# Reading an antibody interface on ribosomal protein uL10

The starting design is an antibody Fv that rests its third heavy-chain loop, CDR-H3, against the large ribosomal subunit protein uL10 from the Terrabacteria group, with the light chain alongside. All structures and effects on binding here are computed estimates that no experiment has tested.

Target sequence: MSREQTLSVKQEEVDALVGRMKDAKAVLVAEYRGLTVLKTEELRRLLRKEGCELIVAKNNISRRAAQACGFGAIDQDLKGPNGIIVSRKDPIVGARILNDFIRKNVKLVIKSGVVDGDYYNPAQIKMIATMPPKPVLLAMLASQLYAPLSALAYGLDQIANQKQ

Starting design: VH: DVQLKQSGPGLVQPSQSLSITCTVSGFSLSLGIIHWVRQSPGKGLEWLGVIQKNGSTAYNAAFISRLTISKDNSKSQVFFKMNSLQANDTGIYYCGRHIILIGMPYWGQGTSVTVSS VL: DIQMTQTTSSLSASLGDRVTISCRASQDIGKTLNWYQQKPDGTVKLLIYYAKFLQSGVPSRFSGSGSGTDYSLTISNLEQEDIATYFCQQYWTENVTFGGGTKLEIK

Predicted complex (target, then binder):
Amino acid sequence: MSREQTLSVKQEEVDALVGRMKDAKAVLVAEYRGLTVLKTEELRRLLRKEGCELIVAKNNISRRAAQACGFGAIDQDLKGPNGIIVSRKDPIVGARILNDFIRKNVKLVIKSGVVDGDYYNPAQIKMIATMPPKPVLLAMLASQLYAPLSALAYGLDQIANQKQ
Amino acid sequence: DVQLKQSGPGLVQPSQSLSITCTVSGFSLSLGIIHWVRQSPGKGLEWLGVIQKNGSTAYNAAFISRLTISKDNSKSQVFFKMNSLQANDTGIYYCGRHIILIGMPYWGQGTSVTVSS
Amino acid sequence: DIQMTQTTSSLSASLGDRVTISCRASQDIGKTLNWYQQKPDGTVKLLIYYAKFLQSGVPSRFSGSGSGTDYSLTISNLEQEDIATYFCQQYWTENVTFGGGTKLEIK
């Protein structure tokens, strides 16, 4: 295969990966050395249930696709055997799944991620994954409509005015 | 680098409106969450409201009747308007960018507002 | 709303001292607690996020601790530049709230 043909095939691989990554709410990098096929498929199933995807691609292809999608901050972390976890609907759910999976499968290592447009190191991803869920204001309002506490009345007022 | 630059008048007469523009750079405003806070003499910092990525807002109940926050993503500008100012509205008004986990690491320089007698 | 209480409004200390500033939340806030420094010129800087983590560029003489409702900021080896007012802030809810502040002065 000529040099020009090789570059064209690599560009097609980049373009395909861009299509899978664009508009993602979060992109995480995880090293999975030594994870069995069975455990890898278990992880894929858990991720798929929540609108996430585990992608395995050559690191050079992943770097180019990440740059094209605005996730280039992960380039320095794409060394060794990596999987890329793409979350399209929820910026946090992929981190929670990975963190929970790691507790049972210590061979998986989170290296970094871009969450909601910002870069995070491994310790920060773990903190995001374990953060208490902040109440959605509307959900908190619904659960507290019958609460007798006057301190919570301001939250109800804010939601009602926001919807005007 | 992320920056928030504030503009607006420093002296306001009673019963008039305050308008502050927060111009952001170093990030896309369509992906940003912007809070407004003020500091009044003796009261410390008060949260006033927030505008979300999608443009939805939430306000402190004490200010909701007279406060409007809006934005223009294409201009990278967030607009703060508060009506019916009184002497106790004197203080320093800040915009700040919220980041998941970290809170508010980036603040505007502040707009000092004096409401004359 | 979640009330944040800093019972000490003003504090005097000498250069080199170790200073601790306390903050109490009216409910468990799950370590979603920040510390801010406001200099006399009005500029505000994040020091500590998530109760104990140092923001980039903040000197290691600052540290945070606490959980549940009780949190503290510690400044070891106090320096002249540390003259400021220190605020805690919860971000457990979208309606964030701040402590009343602790003004730190050098003797």

The prefixes H: and L: mark the binder's heavy and light chains, and residues without a prefix belong to the target. Numbering runs sequentially along each chain rather than following an antibody scheme.

At the outset, H:Lys53 forms a salt bridge with Asp116, and H:Arg97 forms another with Asp118. H:Ile99 lies against Asp118, while H:Ile100 touches Asp116 and Ile128 and hydrogen-bonds through its backbone to Tyr120. H:Leu101 covers Gln124, Met127, Ile128 and Met131. From the light chain, L:Tyr49 hydrogen-bonds to Gln124, L:Tyr50 and L:Phe53 meet the methionine patch, and L:Trp92 rests on Pro132.

Each round makes replacements in the reference, the best design so far, and is compared with it.

## Round 1: L:E94Q

What follows from exchanging an acid for its amide in CDR-L3? Predicted affinity is about the same, and the reference stays.

L:Glu94 has no steady target contact, and glutamine only grazes Val136 and Ala139 in a shifted pose. The charge at this peripheral position seems to matter little.

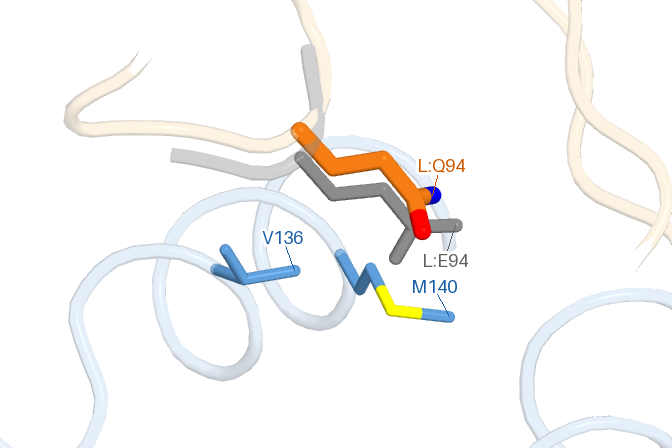
L:E94Q near Val136 and Met140, with the old binder laid onto the new pose; in close-ups the old side chain is gray, the new one orange and target residues blue. Each close-up shows one of several predicted models, with close polar atoms joined by dashes; the text counts only contacts that most of the models share.

## Round 2: H:R97S

How does the design respond to serine at the base of CDR-H3? It is expected to be a much weaker binder, and the replacement is dropped.

H:Arg97 pairs with Asp118, whereas the serine variant yields no reliable pose. Serine is short and uncharged, so it probably cannot reach the carboxylate and leaves an important anchor without its partner.

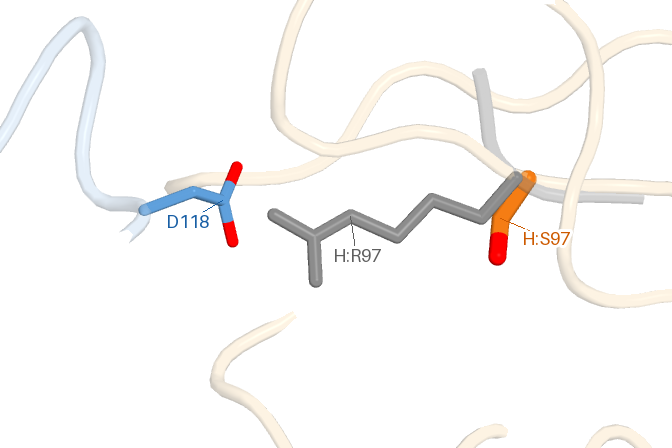
H:R97S beside Asp118, with the variant laid onto the earlier design's pose.

## Round 3: L:Y50R

What does arginine do in place of this CDR-L2 tyrosine? The modelled interface deteriorates, so the tyrosine remains.

L:Tyr50 spans Met127 and Met131, but arginine reaches only Met127. The pose shifts, and L:Tyr49 loses its hydrogen bond to Gln124. A ring likely suits the nonpolar methionines better than a flexible, charged chain.

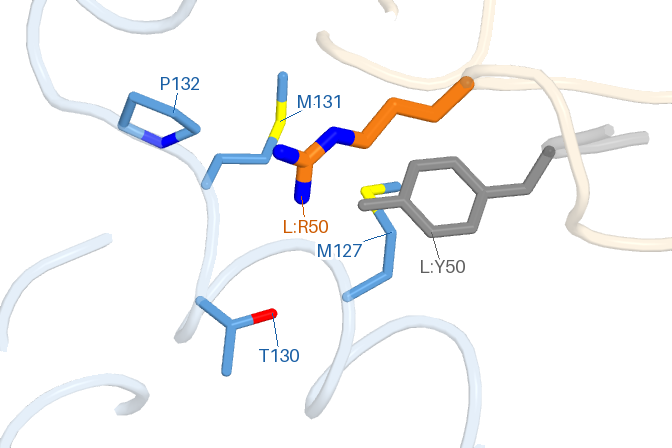
L:Y50R with Met127, Thr130, Met131 and Pro132.

## Round 4: H:A58P, H:Y59N, H:I100T and L:Y50H

Where do these replacements in CDR-H2, CDR-H3 and CDR-L2 leave the design? By the model, it is about as likely to bind as before, and none is kept.

H:58 and H:59 make no steady contact in either form. H:Thr100 keeps the backbone bond to Tyr120 but gives up isoleucine's packing on Asp116 and Ile128. L:His50 still covers both methionines, consistent with a preference for a ring. As the pose shifts, H:Lys53 gains packing on Asp116 and H:Ile102 on Gln124. Gains and losses may cancel, though the individual effects cannot be separated.

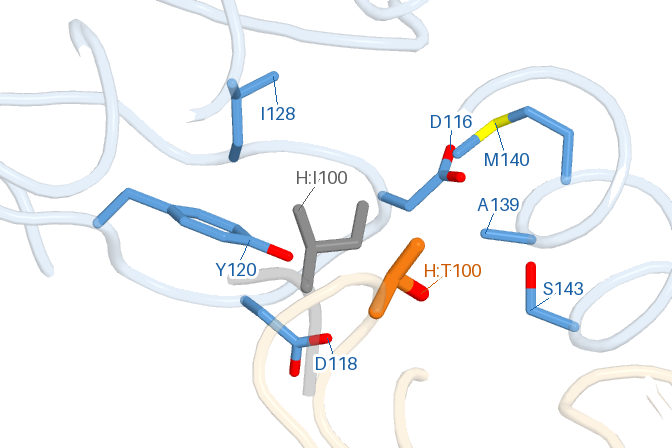
H:I100T among Asp116, Asp118, Tyr120, Ile128 and nearby residues.

## Round 5: H:I33T

What comes of a smaller, polar side chain in CDR-H1? Predicted affinity rises, and this design becomes the reference.

Neither isoleucine nor threonine holds a steady target contact here. The pose shifts, and H:Ile100 gains packing on Pro91. The effect may be indirect, through the seating of the loops, but the contacts do not establish a cause.

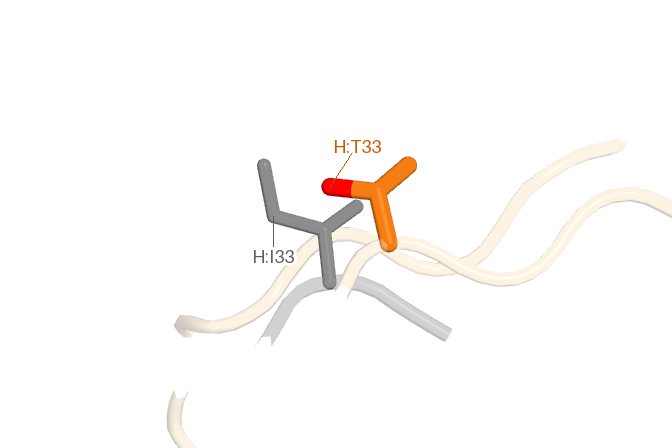
H:I33T, with no target residue close enough to be drawn.

## Round 6: H:K53Y

How does tyrosine compare with lysine in CDR-H2? The variant is less likely to bind, by the model, and H:Lys53 stays.

The salt bridge to Asp116 gives way to packing against Lys25 and Asp116 in a shifted pose. Touching the aspartate apparently does not make up for losing the complementary charge.

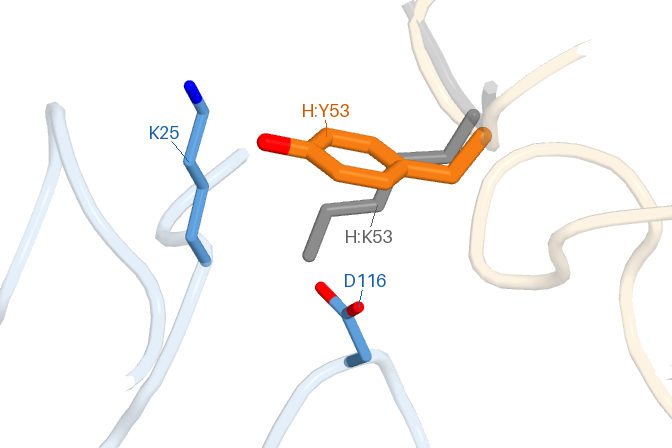
H:K53Y with Lys25 and Asp116, the old binder laid onto the new pose.

## Round 7: H:I100N

What happens with asparagine in the middle of CDR-H3? The modelled interface improves, and the new reference carries H:I33T and H:I100N.

Asparagine gives up packing on Pro91, Asp116 and Ile128 while preserving the backbone bond to Tyr120. The pose shifts: H:Lys53 gains a salt bridge with Asp118, H:Ile99 meets Tyr120, and H:Leu101 leaves Gln124 and Met127 and picks up Val136. The benefit plausibly comes from this rearrangement of the neighbors.

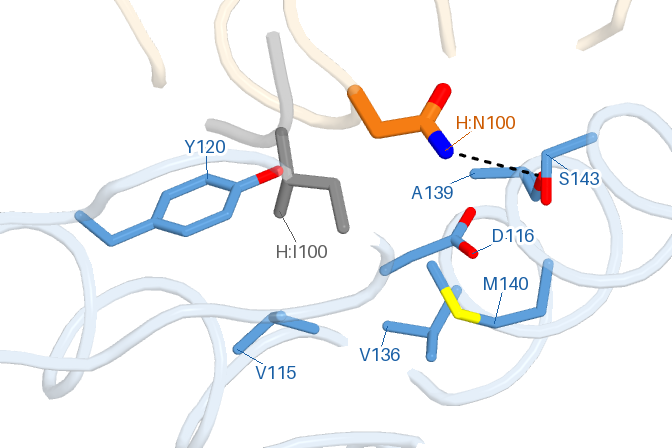
H:I100N among Asp116, Tyr120, Val136, Ala139 and nearby residues.

## Round 8: H:N54D, H:S56D, H:I102L and L:Y49F

What is the effect of adding aspartates to CDR-H2, with conservative replacements in CDR-H3 and the light framework? Predicted affinity falls sharply, and the set is discarded.

In the reference, H:Asn54 brushes Tyr146 and H:Ser56 rests against it. H:Ile102 contacts Tyr120, Gln124 and Met127, while L:Tyr49 lies on the latter pair and hydrogen-bonds to Gln124. The variant has no dependable pose to inspect. Phenylalanine lacks the hydroxyl for that bond, and extra negative charge may suit this aspartate-bearing site poorly, but no replacement can be singled out.

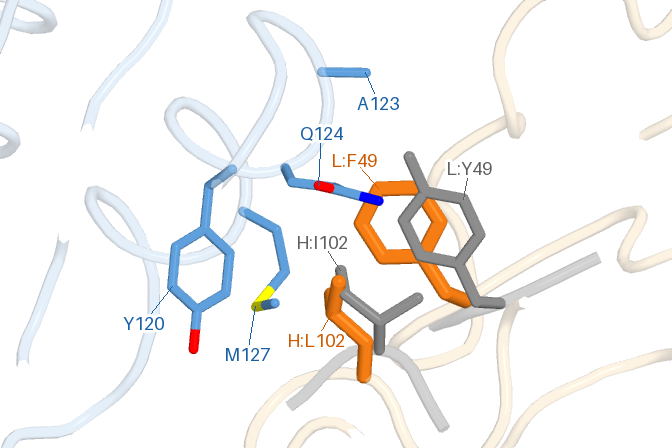
H:I102L and L:Y49F with Tyr120, Ala123, Gln124 and Met127.

## Round 9: L:Y91H

What results from histidine at this CDR-L3 position? The modelled interface deteriorates greatly, leaving the reference unchanged.

L:Tyr91 only skims Met131 and Pro135, and histidine has no steady contact. With the shift in pose, H:Leu101 trades Ala139 for Met140, L:Thr32 leaves Pro135, and L:Tyr49 loses its bond to Gln124. The tyrosine's direct contacts seem too slight to explain the drop, so it may support the surrounding loops.

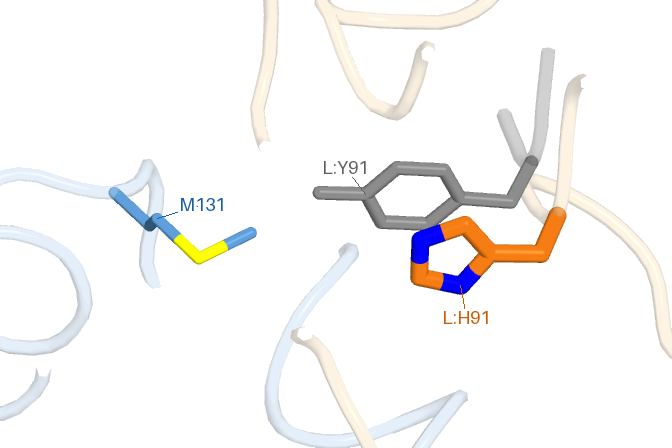
L:Y91H beside Met131.

## Round 10: L:W92Y

How does a smaller aromatic fare at the next position? The design is expected to be a weaker binder, so tryptophan is retained.

L:Trp92 lies against Lys134 and Pro135, whereas tyrosine makes no steady contact. H:Ile102 also loses Met127. The broad indole probably covers this proline-rich edge more effectively.

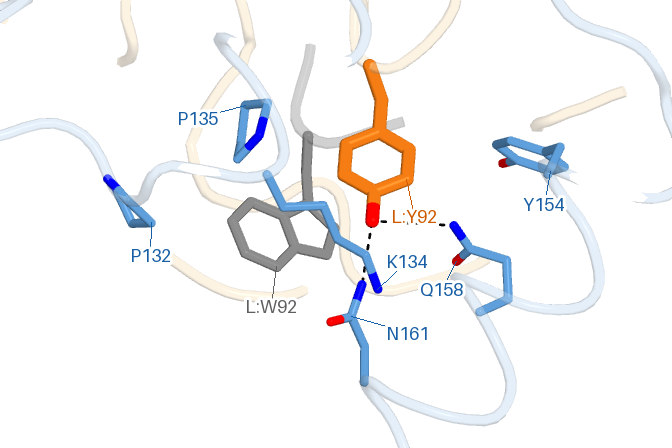
L:W92Y with Pro132, Lys134, Pro135 and nearby residues.

## Round 11: H:L31S, H:N54D, H:N100I and L:W92Y

What happens when L:W92Y is combined with a replacement in each heavy-chain CDR? Predicted affinity holds roughly level, and the reference stands.

The pose is different. H:31 exchanges a faint touch on Asp118 for one on Asp116, and H:Asp54 loses asparagine's marginal contact with Tyr146. H:Ile100 restores packing on Pro91, Asp116 and Ile128, keeping the backbone bond to Tyr120. L:Tyr92 now finds Pro132 in place of Lys134 and Pro135. Its cost thus appears to depend on context, and H:N54D is evidently tolerable in this combination.

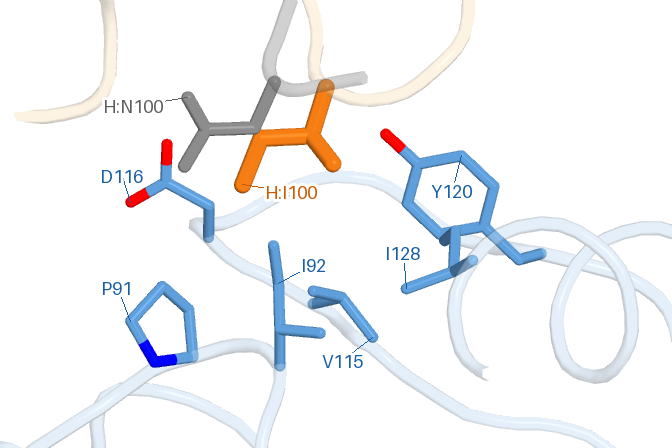
H:N100I among Pro91, Asp116, Tyr120, Ile128 and nearby residues, with the old binder laid onto the new pose.

## Round 12: H:G32K, H:Q52Y, H:R97Y and H:N100L

What do these replacements across the heavy-chain CDRs produce? The design is expected to be a stronger binder and becomes the reference, with the whole set carried forward.

Where glycine had no steady contact, H:Lys32 forms a salt bridge with Asp118 and a hydrogen bond to the Gly117 backbone. H:Tyr97 trades arginine's salt bridge for hydrogen bonding and packing with Asp118. H:Tyr52 keeps glutamine's bond to the Ala142 backbone and adds packing on Ala142 and Ser143. H:Leu100 retains the Tyr120 bond while contacting Pro91, Asp116 and Ala139.

In the shifted pose, H:Lys53 loses its Asp118 salt bridge and its bond to the Asp116 backbone, and H:Ile102 leaves Met127. H:Lys32 may take over the charge pairing that H:Arg97 supplied, but the credit belongs to the set.

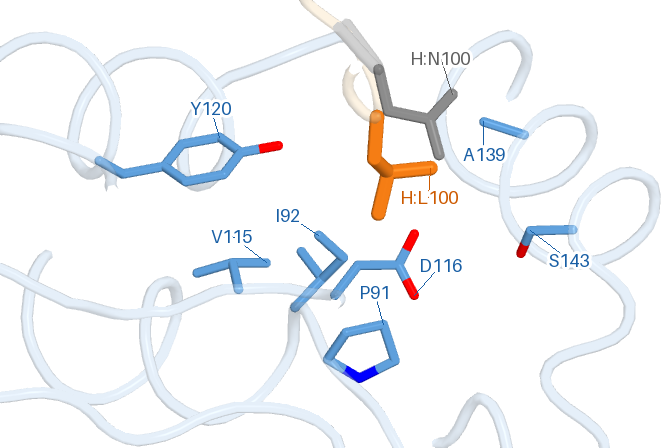
H:N100L among Pro91, Asp116, Tyr120, Ala139 and nearby residues.

## Round 13: H:Y52A, H:Y97V, H:I102T and L:Y50G

What follows from smaller side chains in CDR-H2, CDR-H3 and CDR-L2? The variant is far less likely to bind, by the model, and is set aside.

H:Ala52 loses Ala142 and Ser143 and merely grazes Leu138. H:Val97 no longer holds Asp118, H:Thr102 leaves Tyr120 and Gln124, and L:Gly50 abandons the methionines. The pose shifts, costing H:Lys32 its Gly117 bond, H:Ile99 its Tyr120 contact and H:Leu100 its Pro91 contact. New packing of H:Leu100 on Ile92, and of H:Leu101 on Tyr120 and Gln124, apparently cannot offset such widespread losses.

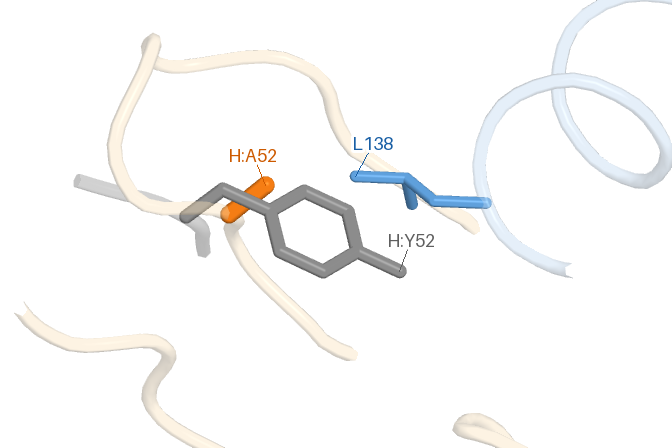
H:Y52A near Leu138, with the old binder laid onto the new pose.

## Round 14: H:K53Y, H:Y97I, H:I99M and L:Y49V

How does the design take these replacements in CDR-H2, CDR-H3 and the light framework? Predicted affinity falls steeply, and the reference is kept.

No trustworthy pose emerges. The new side chains cannot reproduce the H:Lys53 salt bridge to Asp116, the H:Tyr97 bond to Asp118 or the L:Tyr49 bond to Gln124. Methionine may also alter how H:99 sits on Asp118 and Tyr120. Removing several polar anchors together is a plausible cause, though only H:K53Y has been tried alone.

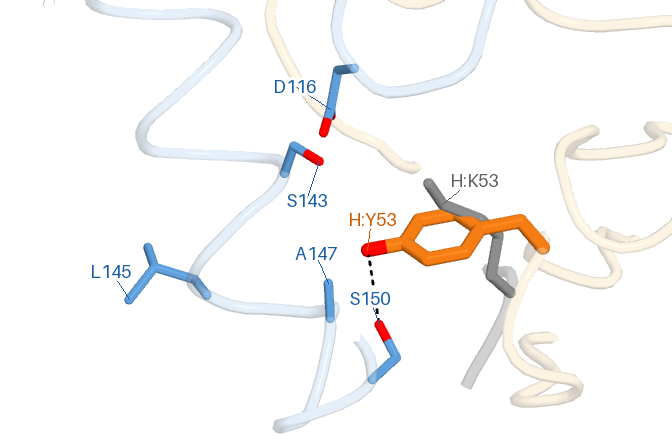
H:K53Y with Asp116, Ser143, Leu145, Ala147 and Ser150.

## The resulting design

The best design comes from round 12 and differs from the start by H:G32K, H:I33T, H:Q52Y, H:R97Y and H:I100L. Its interface is modelled with confidence, and it is expected to be a much stronger binder than the starting Fv.

Final design: VH: DVQLKQSGPGLVQPSQSLSITCTVSGFSLSLKTIHWVRQSPGKGLEWLGVIYKNGSTAYNAAFISRLTISKDNSKSQVFFKMNSLQANDTGIYYCGYHILLIGMPYWGQGTSVTVSS VL: DIQMTQTTSSLSASLGDRVTISCRASQDIGKTLNWYQQKPDGTVKLLIYYAKFLQSGVPSRFSGSGSGTDYSLTISNLEQEDIATYFCQQYWTENVTFGGGTKLEIK

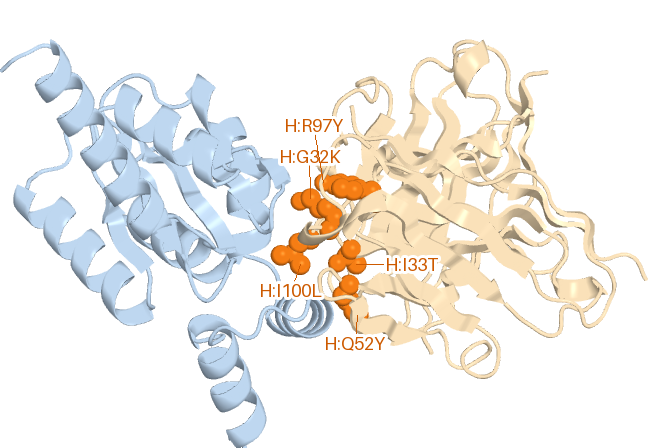
The final complex, with the target pale blue, the binder pale orange and the side chains that differ from the start as orange spheres.

## What this target wants from a binder

The predictions favor positive charge and hydrogen-bond donors facing Asp116 and Asp118: lysines at H:53 and H:32, and a long donor at H:97, either arginine or, alongside H:Lys32, tyrosine.

At the center, they favor aliphatic side chains from H:99 to H:102, with H:Leu101 against Ile92, Ile128, Met131, Val136 and Ala139. H:100 accepts varied side chains, and its backbone bond to Tyr120 persists with isoleucine, threonine, asparagine and leucine. Away from direct contact, threonine is preferred to isoleucine at H:33.

Around this core, the favored design uses rings: L:Tyr49 at Gln124, L:Tyr50 and L:Phe53 on the methionine patch, L:Trp92 over Pro132, Lys134 and Pro135, and H:Tyr52 at Ala142. H:Asn54 and H:Ser56 add hydrogen bonds to Gln144.

The predictions argue against removing the aspartates' partners, putting arginine on the methionines, or shrinking several contact residues together. They also favor keeping L:Tyr91, however little of the target it touches.